# A nanobody against an ATP-binding cassette domain from Acidianus infernus

The surface this nanobody covers is a patchwork of helices and loops, mixing charged, polar and hydrophobic side chains. It belongs to an ATP-binding cassette domain-containing protein from Acidianus infernus, and the sequence used may be a single domain of it. All structures and binding effects here are computed, and none is measured.

Target sequence: MLYYVPQKVSELTAYEFVLTARRPYVDFDYSKEDRKIALDALKEVGMLQFKDRLLTELSGGQLQKIYIARALASGANVLLFDEPTSNLDPKASSEVMRLLKRIGLYTNKAIIISIHGLTLAYRYSDIRTKNYGNRQD

Starting nanobody: QVQLQESGGGLVQAGGSLRLSCAASGSTFNIKVMGWYRQAPGKLRELVAAIFSSGITNYADSVKGRFTISRDNAKNTVYLQMNSLKAEDTAVYYCNAYKEYDGRGYEYWGQGTQVTVSS

Predicted complex (target, then binder):
Amino acid sequence: MLYYVPQKVSELTAYEFVLTARRPYVDFDYSKEDRKIALDALKEVGMLQFKDRLLTELSGGQLQKIYIARALASGANVLLFDEPTSNLDPKASSEVMRLLKRIGLYTNKAIIISIHGLTLAYRYSDIRTKNYGNRQD
Amino acid sequence: QVQLQESGGGLVQAGGSLRLSCAASGSTFNIKVMGWYRQAPGKLRELVAAIFSSGITNYADSVKGRFTISRDNAKNTVYLQMNSLKAEDTAVYYCNAYKEYDGRGYEYWGQGTQVTVSS
């Protein structure tokens, strides 16, 4: 399943927005498991403490982390991010990129990123056949 | 830095079970992910299972429903419970830890433990 991360601002809280990634799997209301998946995704991106914050109240870097959390909660196996660090300061950009790399290396998800027209891909099998020169630093 | 000590490998009959352990020691703060990888002869090393500090787990499709990864945070130890073992599970199993510090990511590897599943 392919999944795009839209660049939308809405009237939802961070938690509500991430939880919407589970909507294709529900008949009536979100299950305890769906809610746990959403909360765990927020925790992984470091945004659990902001779960009740409106999306419009988040910084650009925080909002980008919320989009990543929603993608994690979706269950999709391929995640496409188009310029995910554009308009972020260098510190926020570095945080987002480290997060995306970690997800790509340690899940079965393929993370495909466009940055300034260059395409980066993070998958365990692709990375493990290449030199890991920075791993021991 | 981080040292990883693996145990629990060995020879087992098809349909059997093994439990691998990986104890992390040293500078274990900021470990974000611990996991198990395996490599069979003539094949690339593949992710088997991972557990994130957040509690998220991930499994290769080939082991879902048969393998369970868990963590004992008090002991900095990760376990891989392997049930319903098959001949294709035969491989060297490596523990891995991913740590983030000072804006950089670092990977640490165990020495590997052999798992052999006989028919």

Residues are numbered sequentially along each chain, without an antibody numbering scheme. The starting design cannot be placed reliably on the target, so its residues have no assignable contacts.

## The CDR2 and CDR3 loops

The first design combines S54Y and Y59Q in CDR2 with Y98F in CDR3. In the prediction, these changes seem to hurt. The binding position remains uncertain, and the effects of adding one ring, removing another and dropping a hydroxyl cannot be separated.

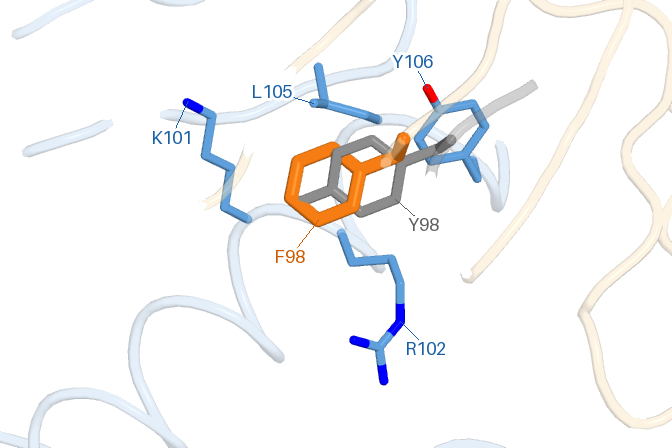
Y98F with target Lys101, Arg102, Leu105 and Tyr106, showing the old side chain in gray, the new one in orange and target residues in blue. These views use one predicted model apiece and draw its polar contacts as dashes; only those that persist from model to model count as bonds in the text.

Back on the starting sequence, E107N replaces a CDR3 glutamate with a shorter, neutral amide. The variant's predicted grip on the target loosens. Asn107 has no dependable partner that would explain why.

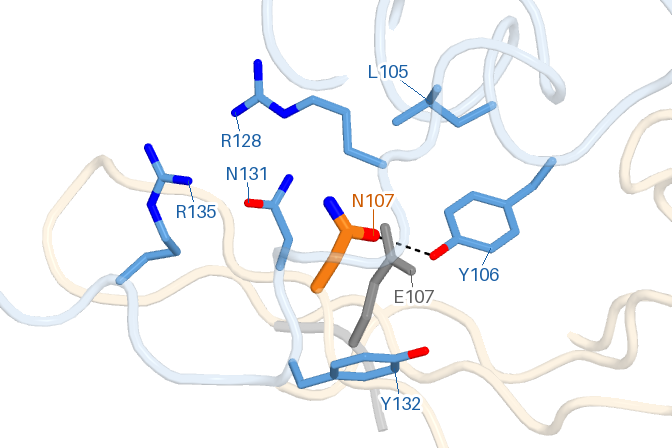
E107N with target Leu105, Tyr106, Arg128 and Tyr132.

E107L puts a hydrophobic side chain at the same position. Relative to the best design so far, it weakens the modelled association. No settled pose emerges, so there is no sign that the leucine finds a surface to bury against.

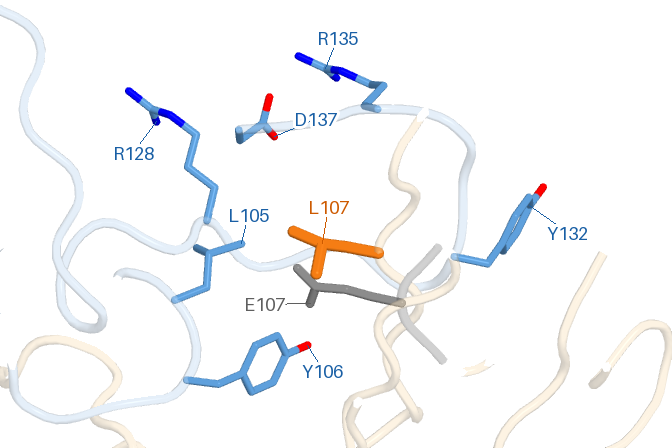
E107L with target Leu105, Tyr106, Arg128 and Arg135.

The next design pairs F52Y and S54N in CDR2 with G103S in CDR3. Its predicted affinity decreases. Each mutation adds hydrogen-bonding capacity, but the binder still has no trustworthy position in which to use it.

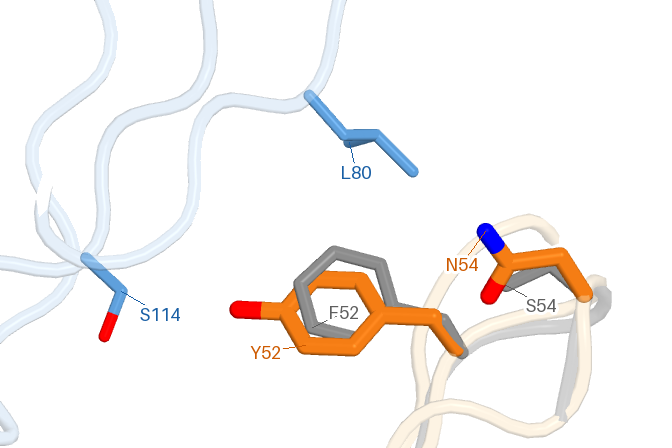
F52Y and S54N with target Leu80 and Ser114, the old binder overlaid on the new pose.

F52R, R104N and E107W together move a positive charge from CDR3 to CDR2 and swap an acid for a large ring. The binder bearing them is predicted to underperform the best design so far. Its placement is unresolved, and no single mutation can be blamed.

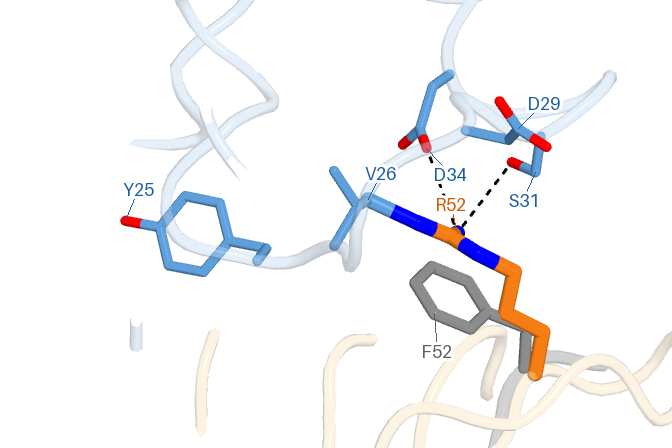
F52R with target Tyr25, Val26, Asp29 and Asp34, the old binder overlaid on the new pose.

N58A trims a CDR2 side chain, while R104Y and G105Y add neighbouring rings to CDR3. The combination seems to hurt modelled binding. Tyrosines often serve antibody interfaces well, but these find no reliable contacts.

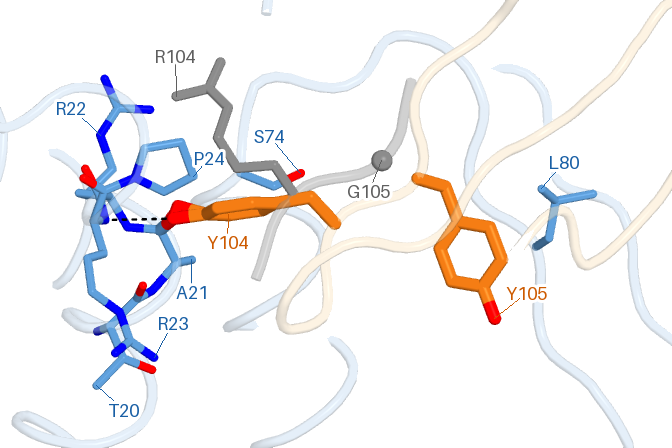
R104Y and G105Y with target Arg22, Arg23, Pro24 and Leu80, the old binder overlaid on the new pose.

R104P alone removes a positive charge and restricts the CDR3 backbone. The predicted grip loosens. With both poses uncertain, either effect could be responsible.

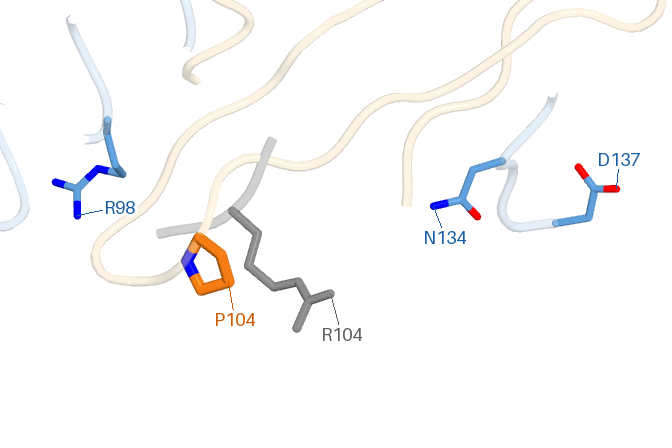
R104P with target Arg98, Asn134 and Asp137.

S54P and Y98M introduce a proline in CDR2 and a flexible, nonpolar chain in CDR3. Compared with the best design so far, still the starting sequence, they weaken the computed association. Again there are no firm contacts to interpret.

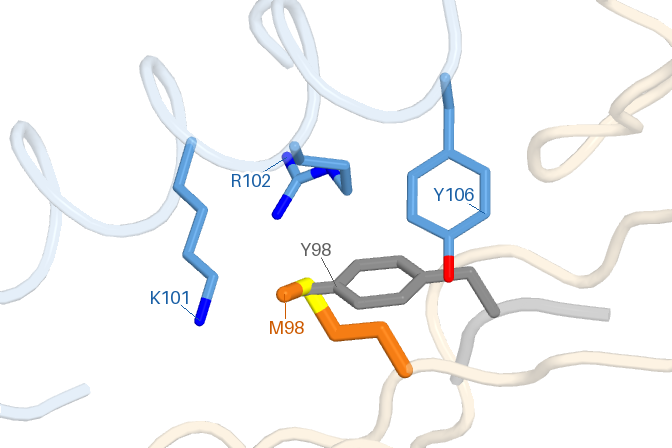
Y98M with target Lys101, Arg102 and Tyr106.

## CDR3 positions 105 to 107 and their surroundings

E107D shortens the binder's glutamate by one carbon and keeps its charge. Predicted affinity increases, and this becomes the best design so far. The nanobody now has a defined pose, with Asp107 hydrogen-bonded to the target's Tyr106. The shorter chain may hold its carboxylate at a suitable distance from that tyrosine, although E107N shows that shortness alone is not enough in this background.

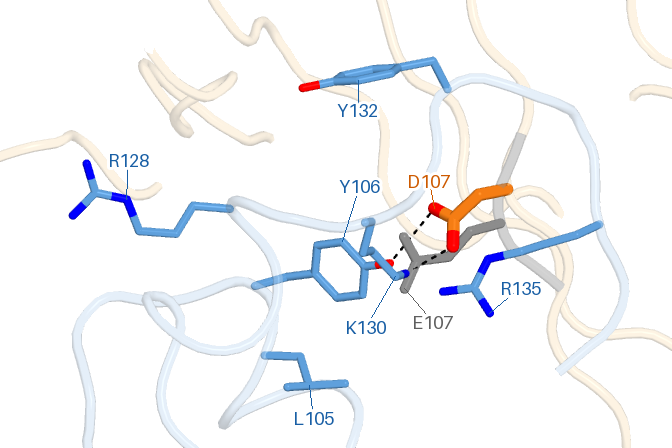
E107D with target Leu105, Tyr106, Arg128 and Lys130.

N58H, G105N and D107A are added to the E107D design. Beforehand, binder Asn58 rests against target Thr107 and Asn108 and hydrogen-bonds to the latter's backbone. Binder Gly105 grazes target Arg135, Gln136 and Asp137, and binder Asp107 bonds to the target's Tyr106. The binder bearing all three mutations is predicted to fall far below the best design so far. The defined pose disappears. Alanine cannot keep the bond to the tyrosine, a plausible cause, but the larger residues at 58 and 105 could also contribute.

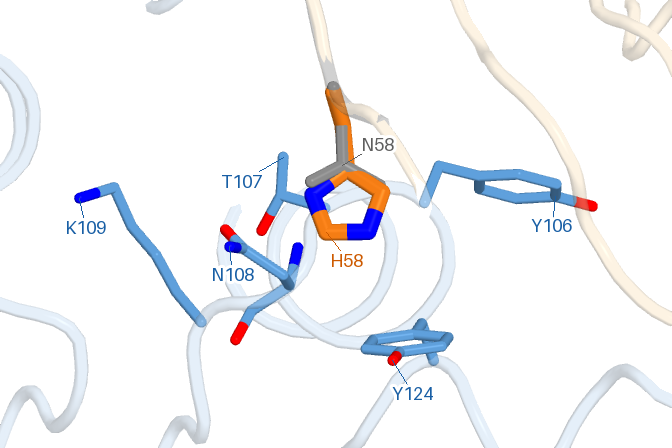
N58H with target Tyr106, Thr107 and Asn108, the variant overlaid on the earlier design's pose.

Y106N, also made on the E107D design, replaces the binder's own Tyr106, which lies against target Gln136. The change seems to hurt predicted binding. The pose becomes uncertain again, suggesting that this arrangement relies on the ring's contact.

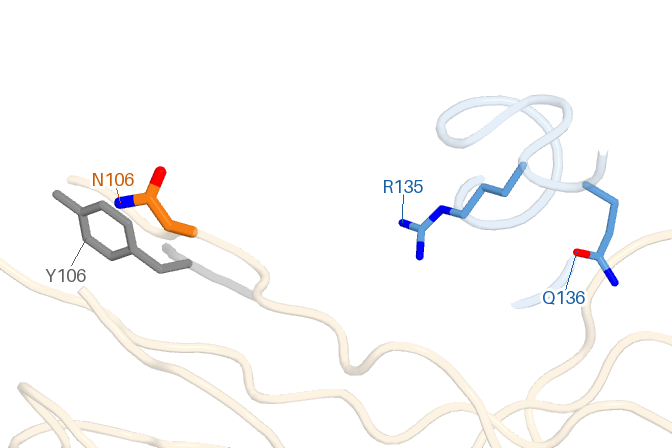
Binder mutation Y106N with target Arg135 and Gln136.

G105S adds a small polar side chain where the binder's glycine skims target residues 135 to 137. The modelled grip tightens, and the mutation is kept. Ser105 only brushes target Lys101, but the whole pose shifts. Binder Leu47 and Ala50 now pack against the target's Tyr106, and binder Asn96 hydrogen-bonds to it. Meanwhile, binder Asn58 stops packing against target Asn108, and binder Tyr106 leaves target Gln136. The gain probably comes more from enclosing the target's tyrosine than from the serine's own contact.

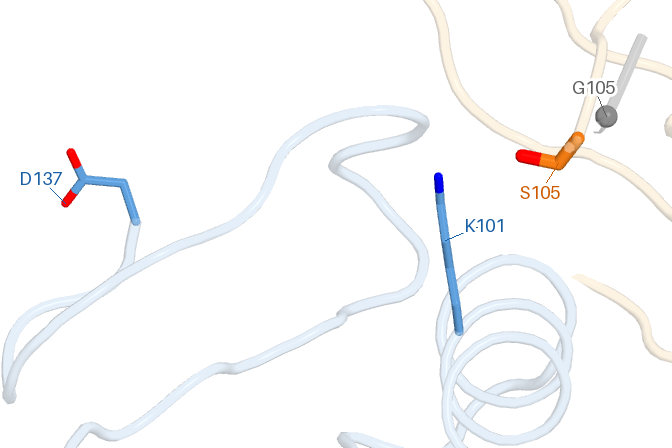
G105S with target Lys101 and Asp137.

## CDR2 positions 54 to 58, with CDR3 alongside

G55D and Y106N are made on the design carrying E107D and G105S. Neither Gly55 nor Tyr106 of the binder touches the target consistently in this pose. Relative to the best design so far, the pair strengthens the predicted association, and both carry forward. Binder Asp55 lightly touches target Lys36, Asp40 and Lys43, while binder Asn106 makes no lasting contact. The lysines may attract the new acid despite the nearby aspartate, though neither mutation can be credited alone. Y106N may be tolerated now because the ring had already lost its partner.

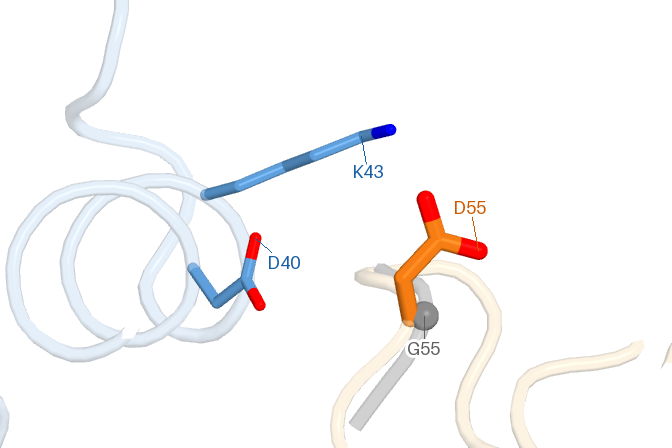
G55D with target Asp40 and Lys43.

I56F, N58S and D107N come next. Binder Ile56 sits against target Asp40, Glu44 and Leu72. Binder Asn58 contacts target Thr107 and bonds to the backbone of target Tyr106 and Asn108, while binder Asp107 bonds to that same tyrosine. Predicted affinity increases greatly, and all three mutations are kept.

Phe56 now lies on target Asp40, Ala41 and Leu72, a partly nonpolar patch that may suit a ring. Ser58 retains the Thr107 contact and the bond to the target's Tyr106 backbone. Asn107 keeps its hydrogen bond and also packs against target Ile127, where a neutral amide may be easier to bury than a charge. Since asparagine here fared worse in the starting sequence, its value probably depends on context. The pose shifts too, bringing framework Tyr37 to the backbone of target Leu105, Arg45 onto target Thr129 and Leu47 onto target Thr107. The gain cannot be divided among the mutations.

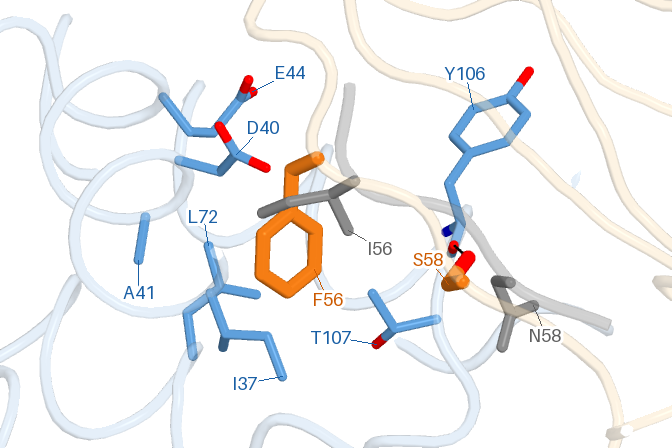
I56F and N58S with target Asp40, Ala41, Leu72, Tyr106 and Thr107.

S54R enlarges a binder serine that nestles against target Lys43 and Glu44 and hydrogen-bonds to Glu44. The binder bearing it is predicted to perform far worse than the best design so far, and it is dropped. No reliable pose remains. Arginine could in principle pair with the glutamate, but it may be too bulky here or be repelled by Lys43.

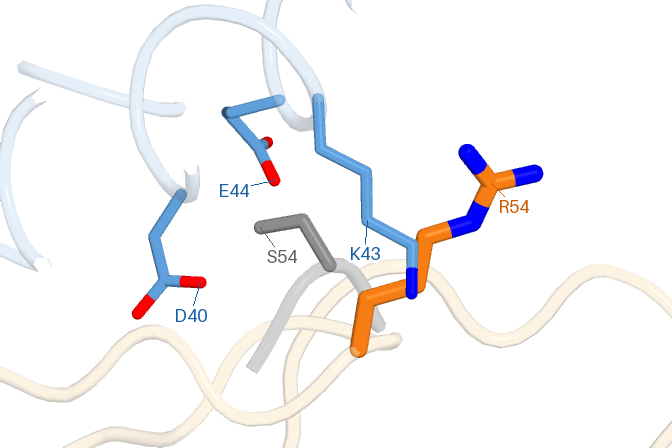
S54R with target Asp40, Lys43 and Glu44, the variant overlaid on the earlier design's pose.

## What the target wants from a binder

The best design overall carries G55D, I56F, N58S, G105S, Y106N and E107N. It has a confidently modelled interface and is predicted to bind far better than the start.

Final nanobody: QVQLQESGGGLVQAGGSLRLSCAASGSTFNIKVMGWYRQAPGKLRELVAAIFSSDFTSYADSVKGRFTISRDNAKNTVYLQMNSLKAEDTAVYYCNAYKEYDGRSNNYWGQGTQVTVSS

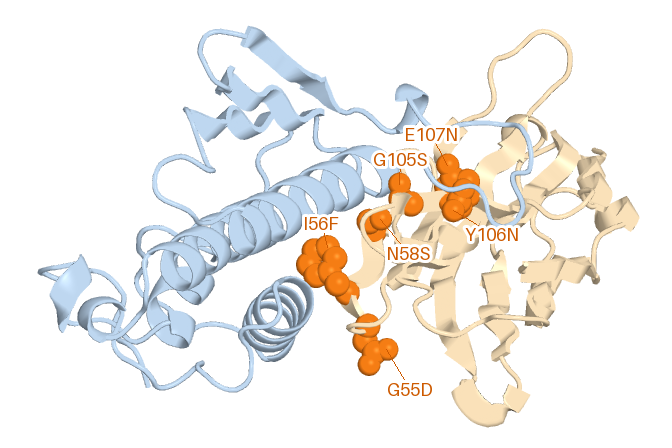
The final complex, with the target in pale blue, the binder in pale orange and side chains that differ from the start as orange spheres.

The predictions favor a binder that surrounds the target's Tyr106. Binder Val33, Tyr37, Leu47, Ala50, Phe52 and Tyr98 supply nonpolar and aromatic packing, while Ser58, Asn96 and Asn107 supply hydrogen bonds. Position 107 appears to want a short polar side chain, with the choice of aspartate or asparagine depending on the rest of the design.

Around this centre, the model favors an acid at binder position 100, where glutamate forms salt bridges with target Arg98 and Arg102, and serine at 105, which ends up hydrogen-bonded to target Lys101. CDR2 offers a small hydroxyl at 54 to target Glu44 and a ring at 56 to target Ala41 and Leu72. The framework matters too, with Trp109 lying along target residues 127 to 130. Many of these residues are never mutated alone, so their roles are inferred from contacts.

The predictions argue against arginine at 54. Designs with a nonpolar residue at 107, or with Phe52 or Tyr98 replaced, also fare worse, though mostly with other mutations present and without a dependable pose. A mutation should be judged in its current setting, since Y106N and asparagine at 107 each lose alone yet belong to the best predicted design.